The site on this target, a ubiquitin-like domain-containing protein from Macrosiphini aphids, posed a mixed chemical problem. An exposed strand offered backbone hydrogen bonds, while the greasy side chains between it and a neighbouring helix were bordered by arginine, lysine and glutamate. A binder had to cover nonpolar surface while accommodating those charges.

Target sequence: MASAFPFGAANGEASKDEKPSSTTNGKAPAAGDQHIRIRVITSDMTNEVHFRLRKEVPMIRMKRAYAEKLGHNLNELRYVFDGRRITDTDTPKSLGMVNDDVVEIYQERTGGGM

Starting 68-residue minibinder: SLENGIEMVIILKSGLTLRAVFDEVPREMYFDVEEARRVLRAYGITAKSDEEAQIKIQELINRLFAQQ

The two are predicted to dock like this:
Amino acid sequence: MASAFPFGAANGEASKDEKPSSTTNGKAPAAGDQHIRIRVITSDMTNEVHFRLRKEVPMIRMKRAYAEKLGHNLNELRYVFDGRRITDTDTPKSLGMVNDDVVEIYQERTGGGM
Amino acid sequence: SLENGIEMVIILKSGLTLRAVFDEVPREMYFDVEEARRVLRAYGITAKSDEEAQIKIQELINRLFAQQ
Repeated sequence: MASAFPFGAANGEASKDEKPSSTTNGKAPAAGDQHIRIRVITSDMTNEVHFRLRKEVPMIRMKRAYAEKLGHNLNELRYVFDGRRITDTDTPKSLGMVNDDVVEIYQERTGGGM
Repeated sequence: SLENGIEMVIILKSGLTLRAVFDEVPREMYFDVEEARRVLRAYGITAKSDEEAQIKIQELINRLFAQQ
């Protein structure tokens, strides 16, 4: 179980107290129903990163994490969901995201070198 | 509020995965040390401490994802 959080995100089983009709045997459940897993894929399909975050977290948090850990400047990337650019204040909830939804990454500018 | 609790999993071409957990304060992101060491070993890299593993895995990831 050390890293398995996707197993209840959609049906609430992995979230805290997600057992329908009952509190989960007094054992603190994983927070699956308050979290969403999304797939972040570069436009050339060479890189894929998964994020798990609370549905109310501003997407600036995801953008910063991606850029910093993969060696990009924050402003050089554009994040797109469902054909629309994701803003910093969007949340998975406000975007209507569900588990395994895809966010595409594009270069914001390609002058000079690209 | 709820800025903590972001988890990121990088999918490597080898099929290995590398998890990072993000704290809001300080704004630092830490890879899972056991997974980082596993990935480093797959690339022939050893680390003498957890801190060294964090440095080396970040350098490796930067090279792998910056070069295509």

All structures and binding outcomes here were computed, and none was measured in a laboratory. Each round made substitutions in the parent, the best binder up to that point.

## Round 1: V9E

Binding under V9E was predicted to be preserved. In the binder's first strand, valine and glutamate both made a backbone hydrogen bond with target H50. That bond needs no particular side chain, which probably explained the tolerance. The parent stayed.

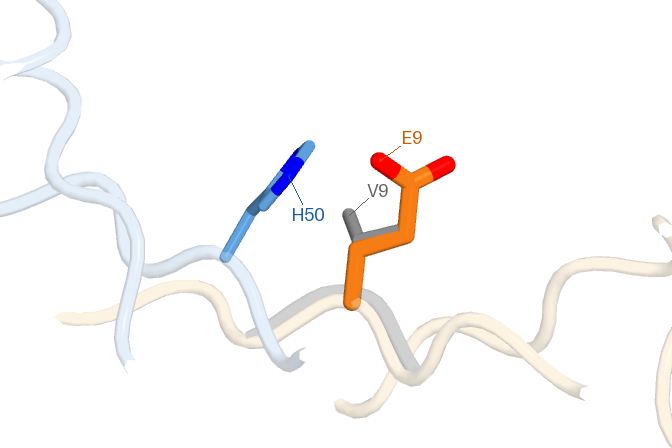
V9E beside target H50, with the old side chain gray, the new one orange and the target blue. Only one of the repeated predictions is pictured each time, with dashes for its possible hydrogen bonds; the text counts only contacts that most of the models share.

## Round 2: I6W and M29I

The computed verdict on I6W with M29I was neutral, so neither was kept. In the first strand, I6 had rested against target F51 and R61, and the larger tryptophan also reached L53 and A65. In the third strand, isoleucine still touched target K69 but lost methionine's backbone hydrogen bond to it and the contact with A65.

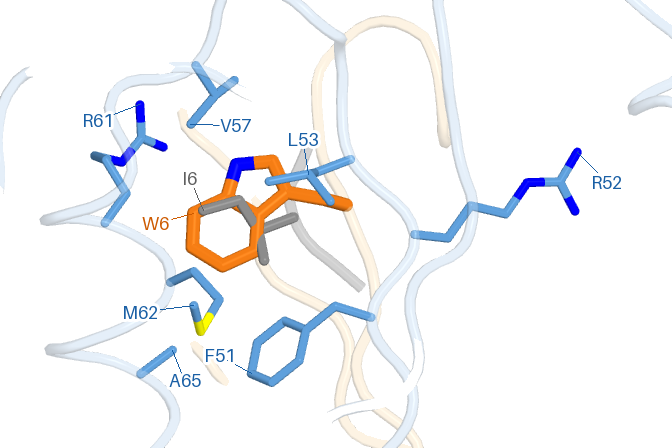
I6W among target F51, L53, R61 and A65.

## Round 3: E3Y and E24Y

With E3Y and E24Y introduced, the modelled binder was neither tighter nor weaker. Both sat in loops. Y3 found a new contact with target R54, while Y24 still lay against target R61 but could not form glutamate's salt bridge. The pair was set aside.

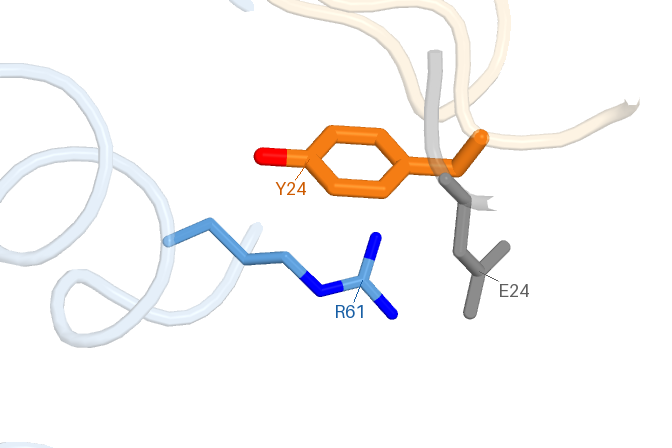
E24Y beside target R61.

## Round 4: L2Y

The L2Y variant was expected to bind as well as the parent, which was retained. Near the binder's N-terminus, leucine had made no lasting contact, and tyrosine only grazed target H35.

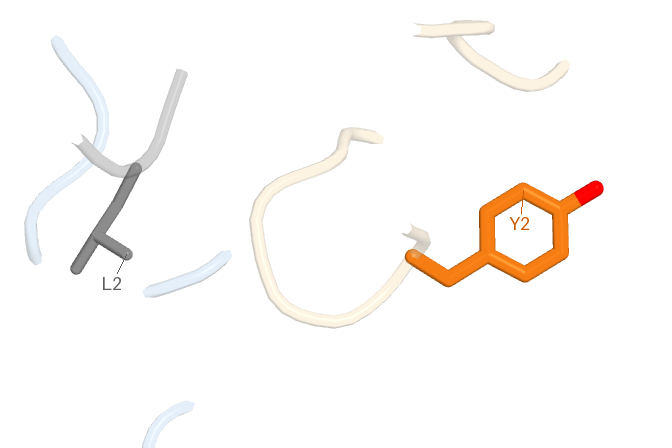
L2Y, with the old binder overlaid on the new pose.

## Round 5: I6W and I10L

Predicted binding held steady under I6W with I10L. Tryptophan again added target L53 and A65. Farther along the strand, I10 had leaned on target L70, whereas leucine merely brushed E48 and V49. The parent was unchanged.

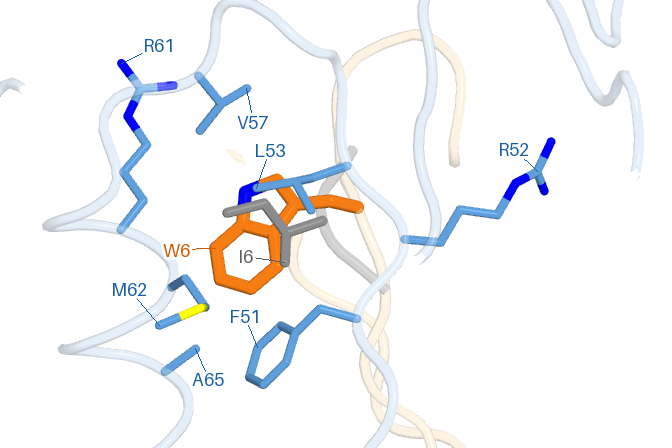
I6W near target F51, L53, R61 and A65.

## Round 6: L2A and E24Q

For L2A with E24Q, the predicted verdict was neutral, and both were dropped. Binder position 2 stayed clear of the target. Uncharged Q24 gave up both the salt bridge and the packing with target R61, suggesting that this pairing was dispensable in the starting design.

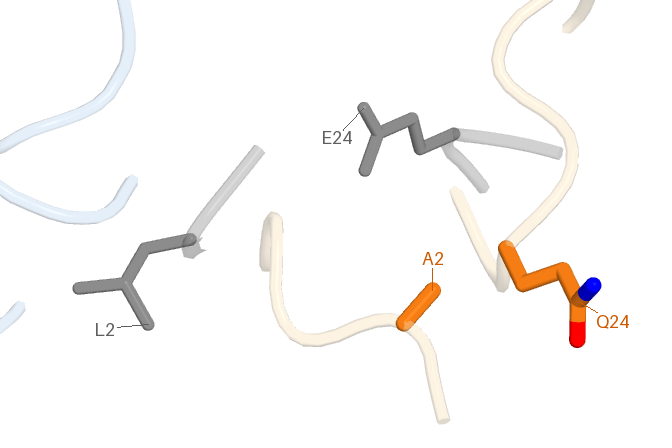
E24Q and L2A, with the old binder overlaid on the new pose.

## Round 7: I6Y

I6Y left the binder neither stronger nor weaker in the prediction. Tyrosine traded target F51 for L53 and A65, stayed against R61 and hydrogen-bonded to its backbone, and the binder shifted. Like tryptophan, it fitted without evident benefit, so I6 remained.

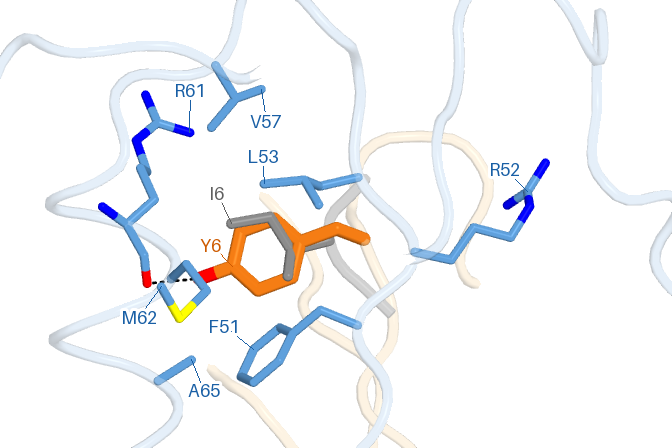
I6Y among target F51, L53, R61 and A65.

## Round 8: E28Q and E34A

The variant carrying E28Q and E34A was expected to bind far more tightly, and it became the parent. Neither position, in the third strand and first helix respectively, steadily touched the target before or after. Binder I6 gained target L53, while I10 lost its contact with L70, F31 its contact with K69, and M29 its hydrogen bond to K69. These contacts did not explain the gain. Removing two negative charges may have helped, but the substitutions were not tested separately.

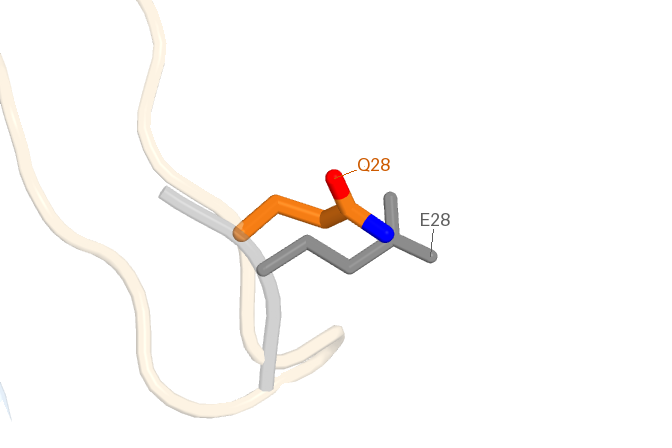
E28Q, with no target residue close enough to draw.

## Round 9: G5K

Predicted binding improved under G5K, which was carried forward. At the start of the first strand, glycine had skimmed target R52 and R61, and lysine skimmed only R61. Binder E3 gained a backbone hydrogen bond to target R61, so the benefit may have been indirect, through a less flexible N-terminal segment.

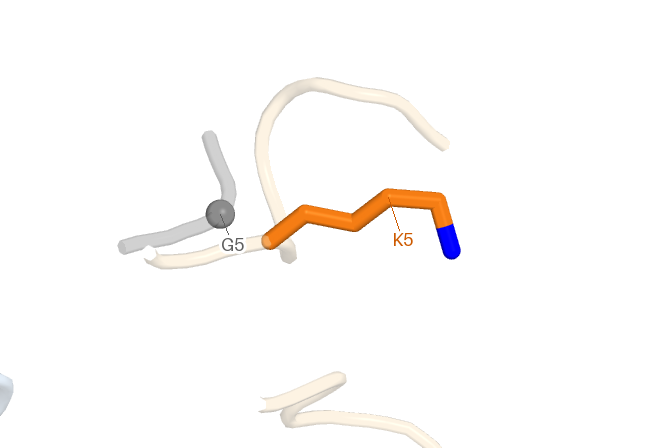
G5K, with no target residue within drawing range.

## Round 10: E7N and F22I

The computed verdict on E7N with F22I was a loss, and the parent stood. N7 kept the first strand's backbone pairing with target R52 but no longer lay against it. In the second strand, F22 had spanned target A65 and E68, while the smaller isoleucine reached only A65. Either could have been responsible.

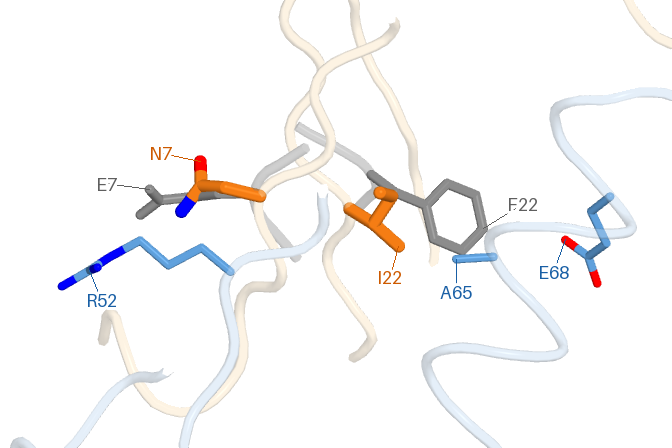
E7N and F22I with target R52, A65 and E68.

## Round 11: F65Y

Once F65Y was introduced, the modelled binder became weaker, so F65 was kept. From the second helix, phenylalanine had nestled against target N47, V49, K69 and L70. Tyrosine retained only N47, and the binder moved. The added hydroxyl was probably hard to accommodate in this largely nonpolar patch.

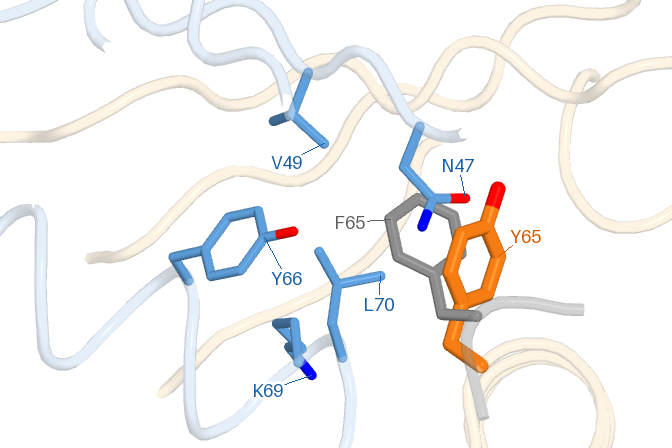
F65Y near target N47, V49, Y66, K69 and L70.

## Round 12: I10K and E24F

The variant with I10K and E24F was expected to bind far less tightly and was discarded. I10 had contacted target V49 and K69, but lysine instead hydrogen-bonded to N47 in an altered pose. F24 touched target R61 without a salt bridge. Since earlier variants had tolerated losing that bridge, the charge at position 10 was the likelier, though unproven, cause.

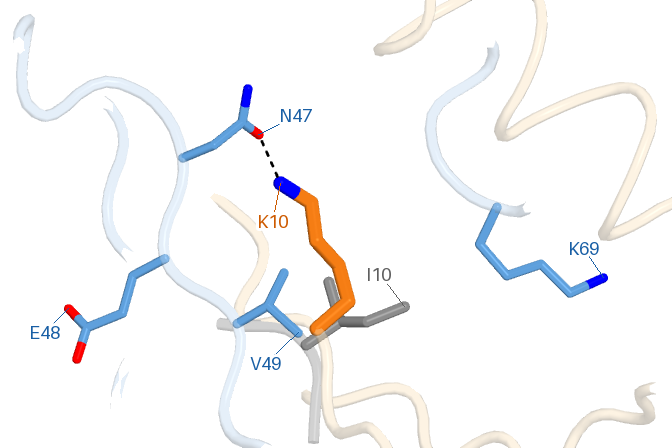
I10K with target N47, E48, V49 and K69.

## Round 13: R27F

Predicted binding was severely impaired under R27F, and the parent was retained. In the third strand, R27 had formed a salt bridge with target E68 despite lying near the like-charged R64. Phenylalanine lay against both, and the binder repositioned. The salt bridge was apparently worth more than relief from the repulsion.

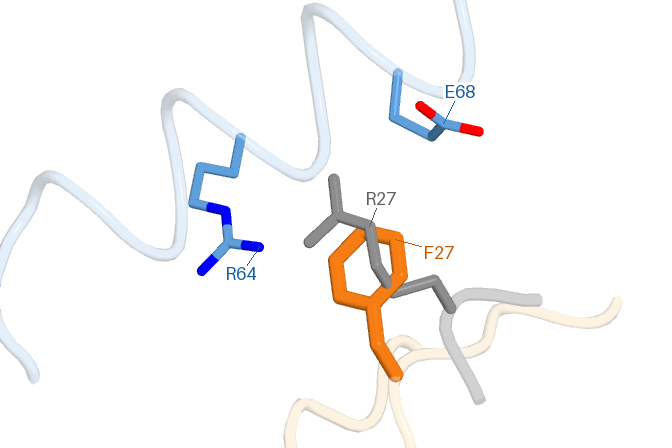
R27F beside target R64 and E68.

## Round 14: P26K and D32N

The predicted verdict on P26K with D32N was a gain, making this the new parent. Neither loop position held a steady target contact before or after. As the binder resettled, its F22 moved from target E68 to K69, M29 reached L70, and Q58 hydrogen-bonded to the K69 backbone. Binder I10 and I61 lost touch with K69. Altered loop shape or added positive charge may have contributed.

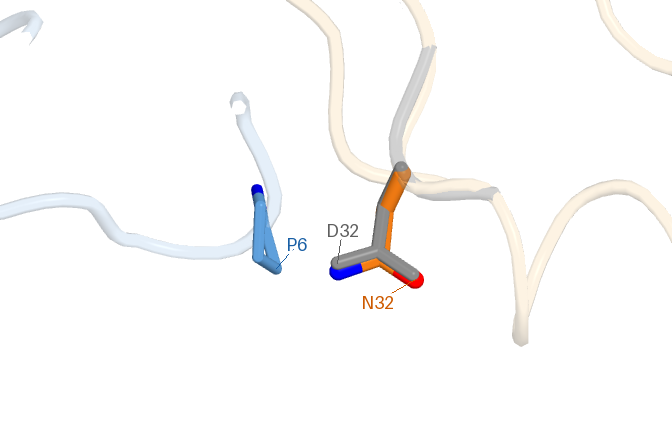
D32N with target P6, the old binder overlaid on the new pose.

## Round 15: L2Q and M29K

With L2Q and M29K, the binder was predicted to be much weaker, and both were rejected. The variant could not be placed reliably, so its contacts were unknown. Position 2 had tolerated other changes, whereas M29 had lain against target K69 and L70, making a positive charge there the more plausible cause.

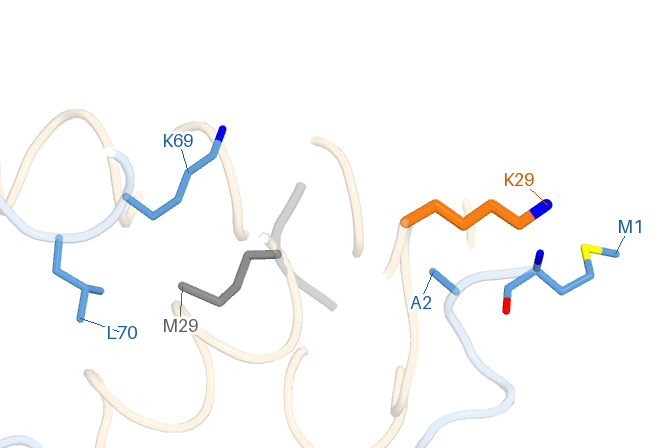
M29K overlaid on the earlier pose, with target M1, A2, K69 and L70.

## Round 16: F22I and M29V

The variant with F22I and M29V was expected to bind far less tightly, so the parent stayed. I22 preserved the contacts with target A65 and K69, but V29 lost K69 and L70. Valine may have been too short, given that isoleucine had reached K69 in round 2. F22I had appeared in another loss, however, and could have shared responsibility.

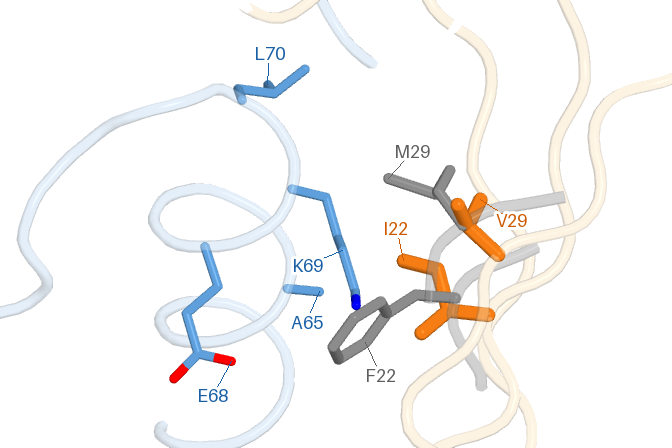
F22I and M29V near target A65, E68, K69 and L70.

## What the target wanted

The best design came from round 14 and carried G5K, P26K, E28Q, D32N and E34A. It had a confidently modelled interface and was predicted to bind far better than the start.

Final sequence: SLENKIEMVIILKSGLTLRAVFDEVKRQMYFNVAEARRVLRAYGITAKSDEEAQIKIQELINRLFAQQ

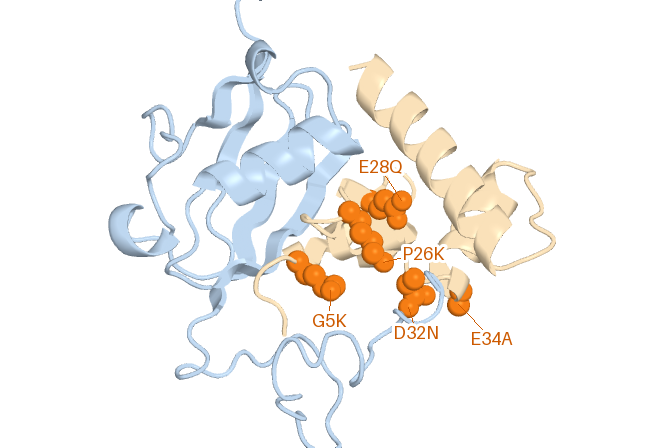
The final complex, with the target pale blue, the binder pale orange and the substituted side chains as orange spheres.

The predictions favored a strand whose positions 7, 9 and 11 paired with the backbone of target R52, H50 and E48. Nonpolar binder side chains covered the adjoining surface: I6 and M8 at target F51, I10 at V49, F22 at A65, and a long M29 at K69 and L70. The clearest single-position preferences were phenylalanine at 65, against target V49 and L70, and arginine at 27, opposite target E68.

The predicted gains came from positions with little or no direct contact, and each made the binder more positive, although charge was never isolated as the cause. Larger rings at positions 2 and 6 brought no evident advantage. The predictions argued against tyrosine at 65 and phenylalanine at 27 and, less certainly because these came in pairs, against lysine at 10 or 29 and smaller side chains at 22 or 29.